Antibody Design Against a Gammaproteobacterial Cro Protein

A small helical surface that mixes charged, polar and hydrocarbon side chains poses a problem of desolvation: a binder must cover the nonpolar parts while compensating the polar groups it strips of water. The target here is such a protein, Cro from Gammaproteobacteria, and the binder is an antibody Fv. All structures and binding changes described are computed predictions, not laboratory measurements.

Target sequence: MHSTLSEFVTSLGQAKAAELLGITQGAVSKALRVGREIYVVRNRDGSYTAHEMRPFPSQAKRTAA

Starting design: VH: EVQLLESGGGLEQPGGSLRLSCVVSGFKLEDSDMNWVRQAPGKGLEWVAIIDSIDGKKYHADSVKGRFTISRDDSKNTLFLQMNNLRAEDTAVYYCTTLLLLGNGVLEDFWGQGTLVTVSS VL: DIVMTQSPLSLPVSPGEPASISCRSTQSLKVHVFNLLDWYLQKPGQSPQLLIYLVSNRASGVPDRFSGSGSGTYFTLKISRVEAEDFGVYYCVQDNYTSQTFGQGTKLEIK

Co-folded model of the target and the binder:
Amino acid sequence: MHSTLSEFVTSLGQAKAAELLGITQGAVSKALRVGREIYVVRNRDGSYTAHEMRPFPSQAKRTAA
Amino acid sequence: EVQLLESGGGLEQPGGSLRLSCVVSGFKLEDSDMNWVRQAPGKGLEWVAIIDSIDGKKYHADSVKGRFTISRDDSKNTLFLQMNNLRAEDTAVYYCTTLLLLGNGVLEDFWGQGTLVTVSS
Amino acid sequence: DIVMTQSPLSLPVSPGEPASISCRSTQSLKVHVFNLLDWYLQKPGQSPQLLIYLVSNRASGVPDRFSGSGSGTYFTLKISRVEAEDFGVYYCVQDNYTSQTFGQGTKLEIK
Repeated sequence: MHSTLSEFVTSLGQAKAAELLGITQGAVSKALRVGREIYVVRNRDGSYTAHEMRPFPSQAKRTAA
Repeated sequence: EVQLLESGGGLEQPGGSLRLSCVVSGFKLEDSDMNWVRQAPGKGLEWVAIIDSIDGKKYHADSVKGRFTISRDDSKNTLFLQMNNLRAEDTAVYYCTTLLLLGNGVLEDFWGQGTLVTVSS
Repeated sequence: DIVMTQSPLSLPVSPGEPASISCRSTQSLKVHVFNLLDWYLQKPGQSPQLLIYLVSNRASGVPDRFSGSGSGTYFTLKISRVEAEDFGVYYCVQDNYTSQTFGQGTKLEIK
């Protein structure tokens, strides 16, 4: 089903996780270091996609206005 | 070009200490999980320790817990293994190693040439 | 503790013949949908190199004569036609990020 990116990486390590998600190791490590809320979903074809939960509307834009 | 170069091996007495270094190039140490793996002469492979790239968590094999400590200095692209209270069974070639996702989307592991640690009375 | 047991420990084979190596773990290696089992080859005088990861995925530059299969506690590496460069010691590895356990190795050698 779904897991957090942190759980996904803890199971597989960075390189294997990055390979399955189709992104760089740097992107994986940076997302985890800054604490982005990312969830991994296994699609019906066996591929993996990552989905980020962000506030709506963006807090940065609201506070600047 | 990825390179891993181990150093710091040598002859020690039981109870002694050594510090191994692994200087890396061709990739960012800060983005990689790094391992030490050892191989006793004529024997199989044994994992020793890992340090992750996310928050620097360290994990060690039961055979070395409390005696060995993995660490790194990202500014110098150098991985370390501090080896204290050495025992004869620690005699081995020590490899630093990592797994990288290459730019062409395939995985490849990289190993140094190894550094020999000999512990004998 | 997980113990990884390979069979056979020595496998004499002639070039051109198939080879099969098995690996058994004392605990299931399945975590979610993944089986955390890799295969490494160490050729004489060389550092080890990754051959297969996550049971069946070939690493960079690994020819398709190598294939892996299995799940849970039992895994197999097959070479459809052994080539001269394939001789060496094969290790299965349980790779649970926070620890790794190598099998004792299988020496593939010229019959």

Numbering is sequential along each chain. Mutations always belong to the antibody, and each step modifies the best design so far.

The first step is heavy-chain Asp31Ala + Leu101Lys. Asp31 hydrogen-bonds to target Ser29 and pairs with Arg33, while Leu101 lies against target Ala18, Glu19 and Gln25. The prediction is a decline in affinity from the starting design. Lys101 forms a salt bridge with target Glu19, but Ala31 keeps only a backbone bond to Gln25, and the new ion pair apparently cannot cover the losses.

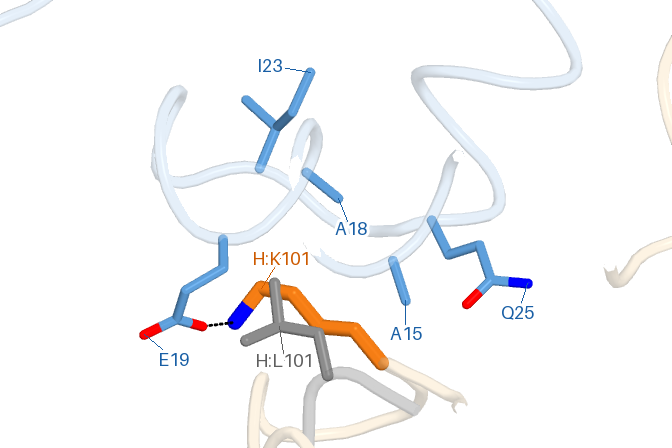
Heavy-chain Leu101Lys near target Ala18, Glu19 and Gln25, with the old side chain gray, the new one orange and target residues blue. Throughout, dashed lines are the polar contacts of just the one model drawn; only those that persist from model to model count as bonds in the text.

Heavy-chain Leu101Asp + light-chain Leu54Val alters the same leucine and another that covers target Leu12 and Lys16. Relative to the starting design, this makes a far poorer predicted binder. No reliable placement emerges, although a carboxylate beside target Glu19 would plausibly be repelled.

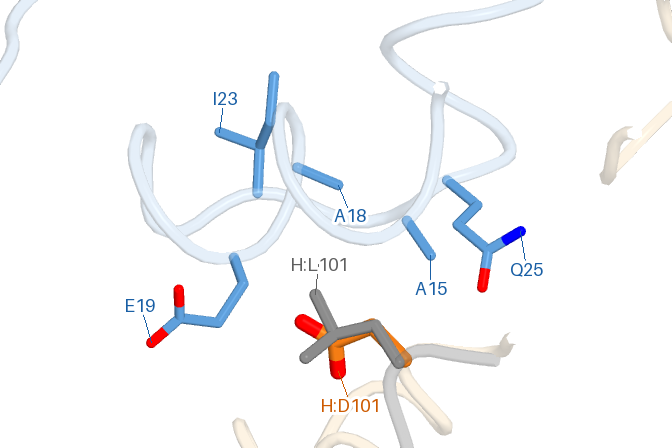
Heavy-chain Leu101Asp, overlaid on the earlier pose, near target Ala18, Glu19 and Gln25.

Next comes heavy-chain Leu100Trp + light-chain Val33Thr + Asp95Arg + Tyr97Phe. Leu100 and Val33 are peripheral, Asp95 pairs with target Lys16, and Tyr97 rests on target Thr10 and Gly13. Were the binder to take these on, the expected result would be a loss of binding. Trp100 reaches target Gln25 and Thr33 bonds to Tyr48, but Phe97 pulls away, and Arg95 brings a probably unfavorable like charge near target Lys16.

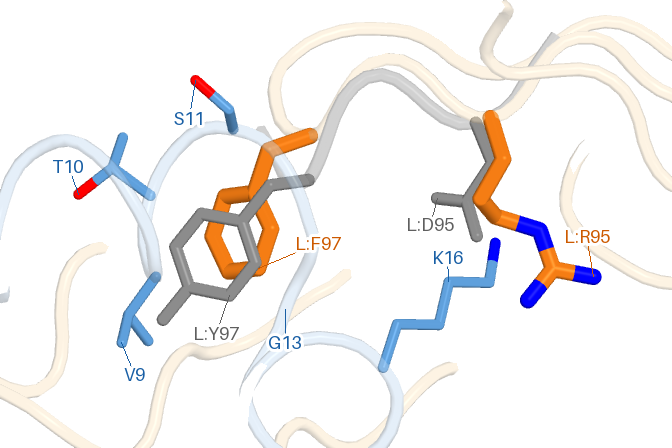
Light-chain Tyr97Phe + Asp95Arg near target Thr10, Gly13 and Lys16.

In heavy-chain Asp33Ser + Ser53Asn + light-chain Val31Ala + Leu54Pro, both heavy-chain residues originally hydrogen-bond to target Gln14, Val31 grazes target Ser11, and Leu54 covers target Leu12 and Lys16. With these mutations, predicted binding falls steeply. The complex is too uncertain to interpret, though proline could distort CDR-L2.

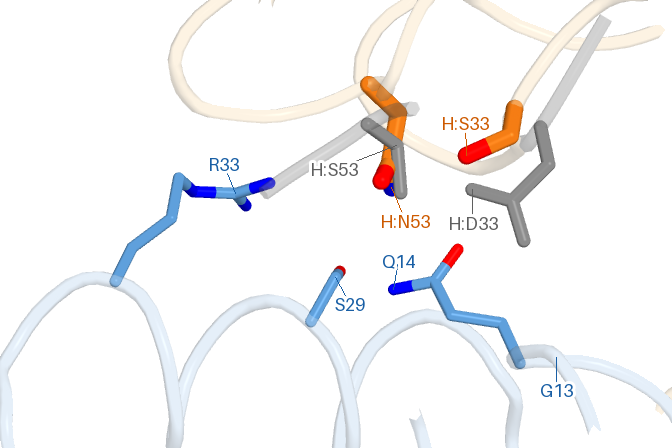
Heavy-chain Ser53Asn + Asp33Ser, overlaid on the earlier pose, near target Gln14, Ser29 and Arg33.

Light-chain Asn57Arg + Asp95Asn changes a residue with no stable contact and one that pairs with target Lys16. The affinity prediction is an improvement, and both mutations are carried forward. Arg57 forms a salt bridge with target Glu19, and light-chain Tyr53 settles against that glutamate. Asn95 gives up its ion pair, perhaps affordably because light-chain Asp38 also serves target Lys16.

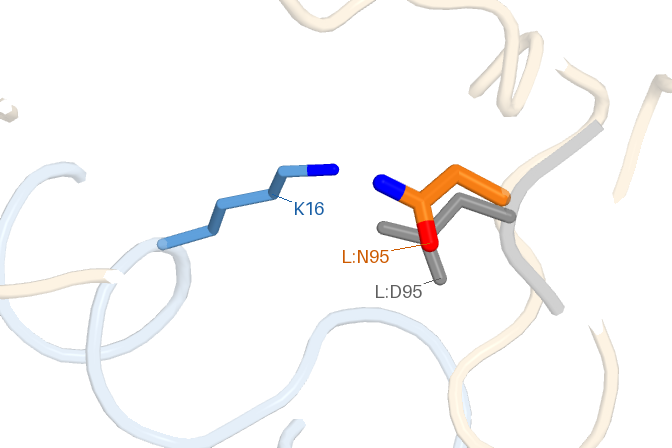
Light-chain Asp95Asn beside target Lys16.

The following step is heavy-chain Asp31Leu + Asp33Gln + Leu99Phe + Gly105Arg. The aspartates engage target Ser29, Arg33 and Gln14, Leu99 covers target Ala15 and Lys16, and Gly105 skirts target Glu19. Relative to the best design so far, the variant is a much poorer binder in the model. Leu31 and Gln33 hold only backbone bonds to target Gln14, Phe99 leaves Ala15, and Arg105 makes no salt bridge. The loss of the aspartates' polar contacts is a likely contributor.

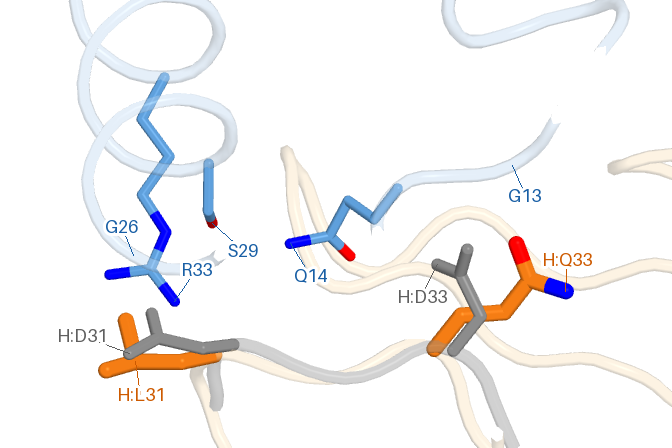
Heavy-chain Asp31Leu + Asp33Gln near target Gln14, Ser29 and Arg33.

Of the residues replaced in heavy-chain Lys28Thr + Ser53Ala + Asp55Asn + light-chain His32Leu, only Ser53 has a steady contact, a hydrogen bond to target Gln14. Adopting the set is predicted to improve binding, and it is retained. Ala53 now leans on target Gln14, Thr28 and Asn55 remain uninvolved, and Leu32 reaches target Ser3 and Phe8. Burial of leucine against an aromatic ring is an attractive explanation, though it is not isolated here.

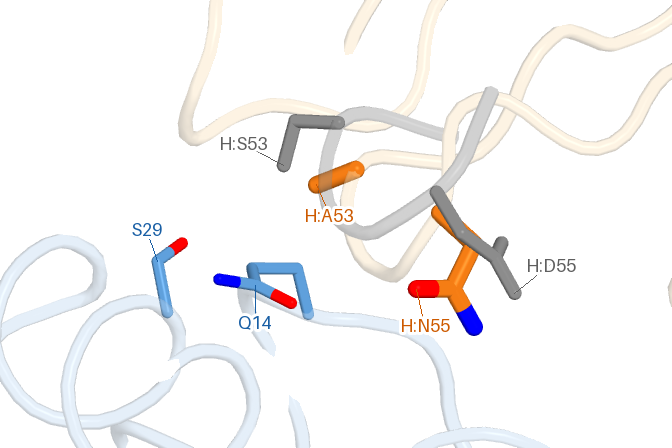
Heavy-chain Ser53Ala + Asp55Asn near target Gln14 and Ser29.

Light-chain Arg57Met + Asn95Tyr replaces residues that now only brush the target, Arg57 at Leu20 and Asn95 at Ser11 and Lys16. Computed binding drops sharply. The pose shifts, taking Tyr95 to target Lys30 and Met57 toward target Arg33 and Val34, which suggests that the pair suits the original orientation badly.

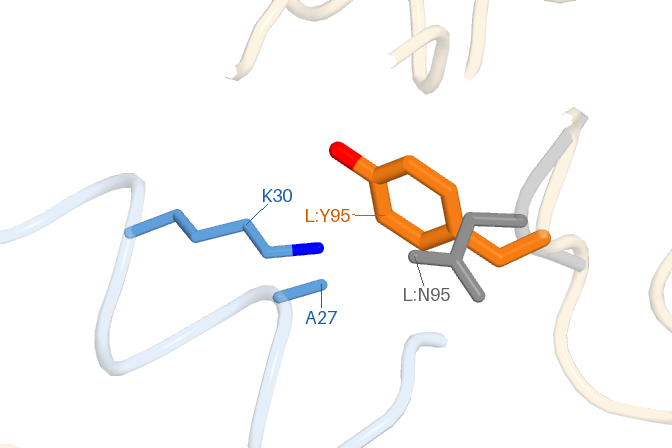
Light-chain Asn95Tyr near target Ala27 and Lys30, with the old binder overlaid on the new pose.

Heavy-chain Asp31Thr + Ile54Asp + light-chain Val31Asp + Leu32Ser spans the site. Asp31 engages target Gln25, Gly26 and Ser29; Ile54 meets target Val9, Thr10 and Leu32; Val31 grazes target Ser11; and light-chain Leu32 covers target Ser3 and Phe8. The prediction is a large decline in affinity. No dependable pose results, but polar groups facing nonpolar patches would probably be costly to desolvate.

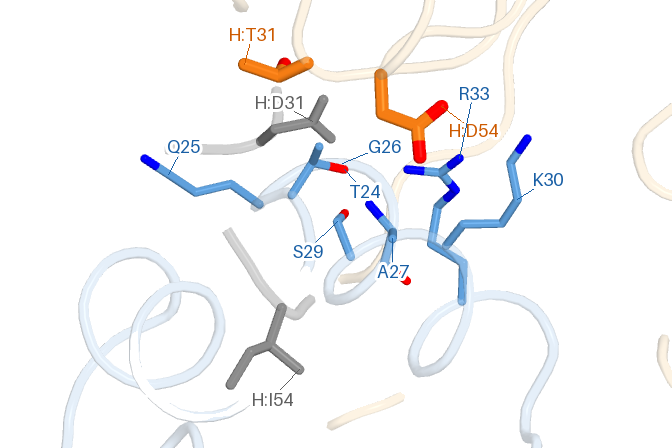
Heavy-chain Asp31Thr + Ile54Asp with target Gln25, Gly26, Ser29 and Arg33.

In heavy-chain Leu100Val + Leu101Val + light-chain Val31Gln + Arg57Asp, only Leu101 starts with substantial contacts, at target Ala18, Glu19 and Gln25. The mutations make a poorer predicted binder than the best design so far. Gln31 bonds to target Ser11, but Val101 trades target Ala18 for Ala15, and Asp57 touches nothing steadily. Shorter reach and added negative charge near target Glu19 may both matter.

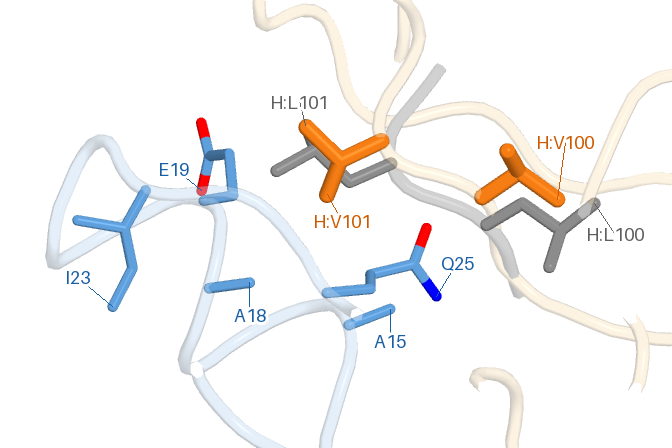
Heavy-chain Leu101Val + Leu100Val near target Ala15, Ala18, Glu19 and Gln25.

Heavy-chain Glu30Asp + Ile54Ala + Asn104Ser + light-chain Tyr97Asn shortens two marginal residues, along with Ile54, which meets target Val9, Thr10 and Leu32, and Tyr97, which covers target Thr10, Leu12 and Gly13. Were these adopted, the model would expect essentially no change in binding, so they are left behind. Ala54 loosens its hold and Asn97 keeps only target Gly13, suggesting that neither large side chain is essential.

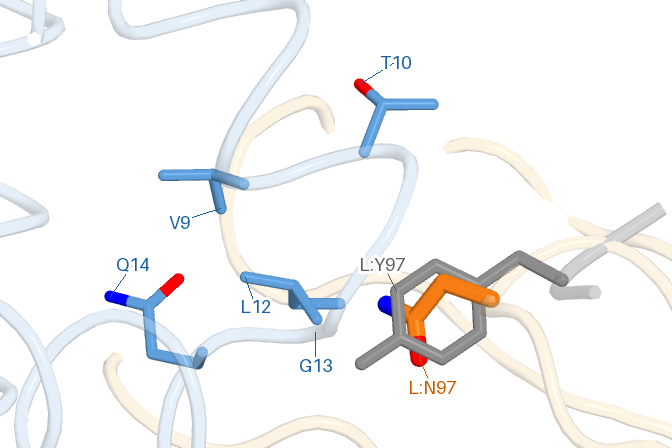
Light-chain Tyr97Asn near target Thr10, Leu12 and Gly13.

Heavy-chain Ser32Asp + light-chain Phe34Thr involves a serine bonded to target Gln25 and a ring lodged among target Phe8, Leu12, Leu20 and Tyr48. Predicted binding goes down greatly. Asp32 preserves the hydrogen bond, whereas Thr34 only skims target Leu12 and Tyr48. The vacated hydrophobic patch is the likelier cause, although heavy-chain Asp31 also loses packing.

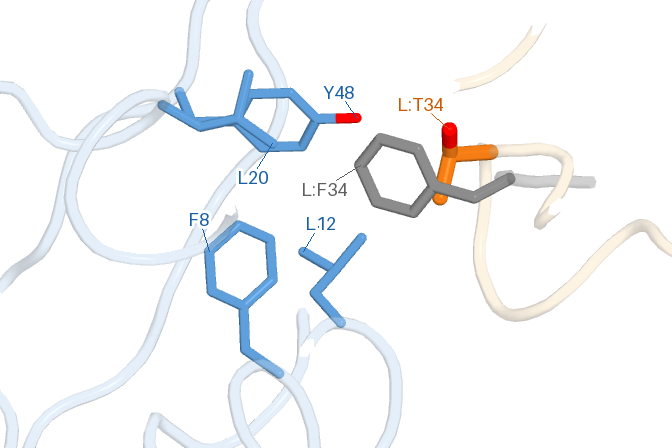
Light-chain Phe34Thr among target Phe8, Leu12, Leu20 and Tyr48.

In heavy-chain Asp52Pro + light-chain Val31Lys, the aspartate has no steady partner and the valine grazes target Ser11. The affinity prediction is an improvement, and the pair is carried forward. Lys31 lies along target Ser11, and heavy-chain Asp33 regains packing with target Gln14. Pro52 makes no lasting contact, so any benefit from it is presumably indirect, perhaps a stiffer CDR-H2.

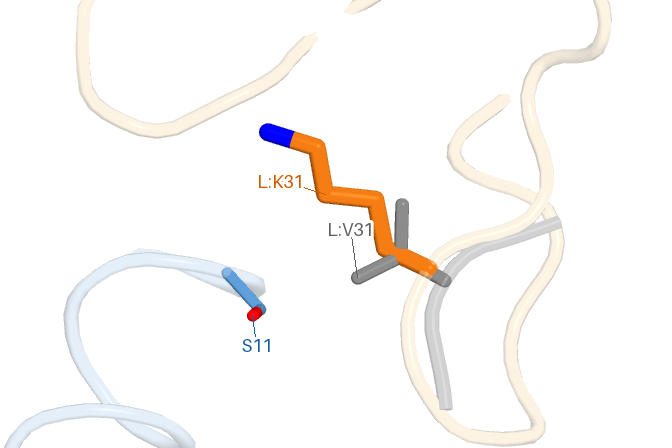
Light-chain Val31Lys beside target Ser11.

Heavy-chain Leu100Ile + light-chain Leu32Val exchanges one leucine loosely near target Ala15 and Gln25 and another resting on target Ser3 and Phe8. Relative to the best design so far, the modelled binder is poorer. Ile100 remains peripheral, while Val32 loses its contacts, probably because it is too short. Heavy-chain Leu107 also slips off target Lys16.

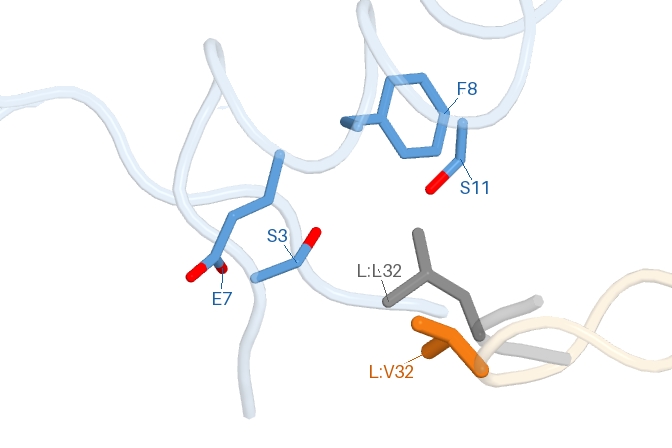
Light-chain Leu32Val near target Ser3 and Phe8.

Heavy-chain Leu99Gly + light-chain Val33Asp replaces side chains touching target Ala15 and Lys16, and target Met1, respectively. Taking these on would leave predicted binding about unchanged, and they are not kept. Gly99 gives up most of the packing, while Asp33 forms a salt bridge with target Arg42. The effects may cancel, or both may be small.

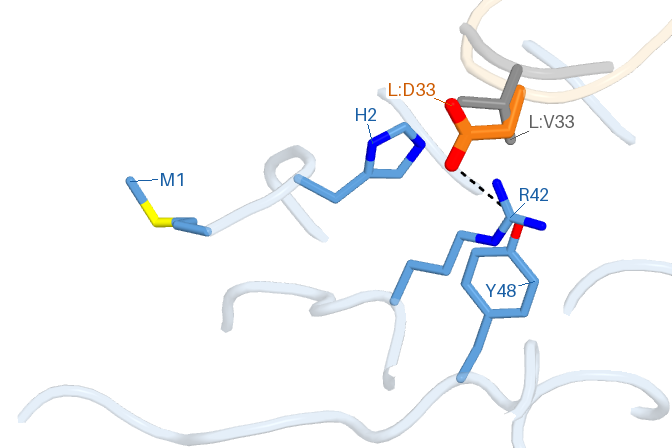
Light-chain Val33Asp near target Met1, Arg42 and Tyr48.

Light-chain Lys31His + Asn95Phe alters residues lying along target Ser11 and loosely beside target Lys16. Computed binding stays roughly level, and the pair is set aside. His31 adds a hydrogen bond to target Ser11 and Phe95 meets target Leu12 and Lys16, without evident gain. Since phenylalanine fits here, bulk at position 95 alone is unlikely to explain the earlier Arg57Met + Asn95Tyr result.

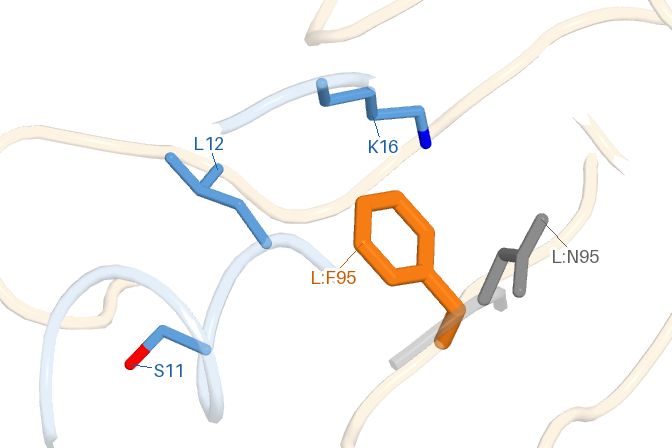
Light-chain Asn95Phe near target Ser11, Leu12 and Lys16.

Heavy-chain Leu99Tyr + light-chain Leu32Asp revisits the leucines covering target Ala15 and Lys16, and target Ser3 and Phe8. The prediction is a decline in affinity. Tyr99 retains only target Lys16, and Asp32 disengages. As removing the Leu99 side chain was tolerated, the lost contact with target Phe8 is a likely cause, though an aromatic ring at 99 may also fit poorly.

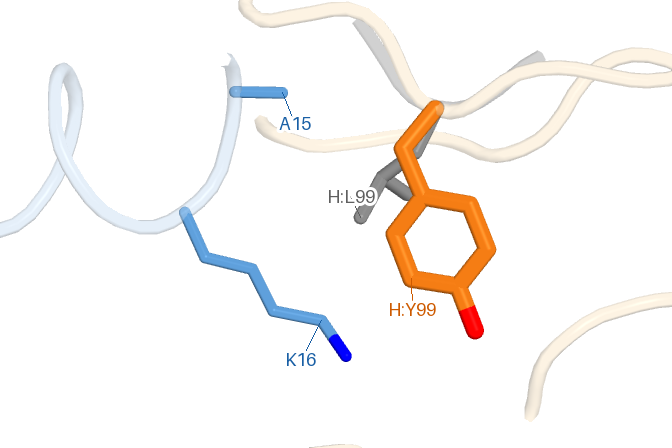
Heavy-chain Leu99Tyr near target Ala15 and Lys16.

The best design overall therefore carries heavy-chain Lys28Thr + Asp52Pro + Ser53Ala + Asp55Asn and light-chain Val31Lys + His32Leu + Asn57Arg + Asp95Asn. It is predicted to bind far better than the starting design, with moderate confidence in the modelled interface.

Final design: VH: EVQLLESGGGLEQPGGSLRLSCVVSGFTLEDSDMNWVRQAPGKGLEWVAIIPAINGKKYHADSVKGRFTISRDDSKNTLFLQMNNLRAEDTAVYYCTTLLLLGNGVLEDFWGQGTLVTVSS VL: DIVMTQSPLSLPVSPGEPASISCRSTQSLKKLVFNLLDWYLQKPGQSPQLLIYLVSRRASGVPDRFSGSGSGTYFTLKISRVEAEDFGVYYCVQNNYTSQTFGQGTKLEIK

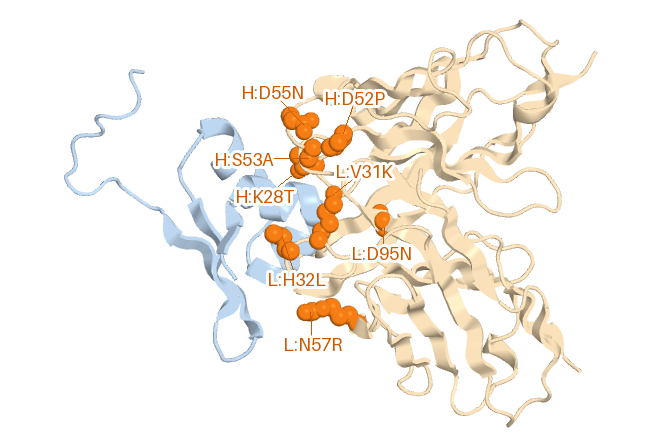
The final complex, with the target pale blue, the binder pale orange and side chains that differ from the start as orange spheres.

The predictions favor hydrophobic coverage around target Phe8, with an aromatic ring at light-chain 34 and a side chain of leucine's reach at light-chain 32. They also favor leucines over the helix bearing target Ala15 to Glu19, at heavy-chain 101 and 107, and over target Leu12, at light-chain 54. The preferred polar partners are heavy-chain Asp31 and Asp33 for target Gln14, Gln25 and Ser29, light-chain Asp38 for target Lys16, and light-chain Tyr53 for target Glu19, with Arg57 nearby although its salt bridge does not persist. Heavy-chain 54 and light-chain 97 appear to tolerate smaller neutral residues.

Because mutations always came in groups, these assignments remain inferences. The predictions argue against acidic residues near target Glu19, arginine at light-chain 95, aromatic rings at heavy-chain 99, and short or polar replacements facing target Phe8, and they suggest that a new salt bridge or hydrogen bond is not enough by itself.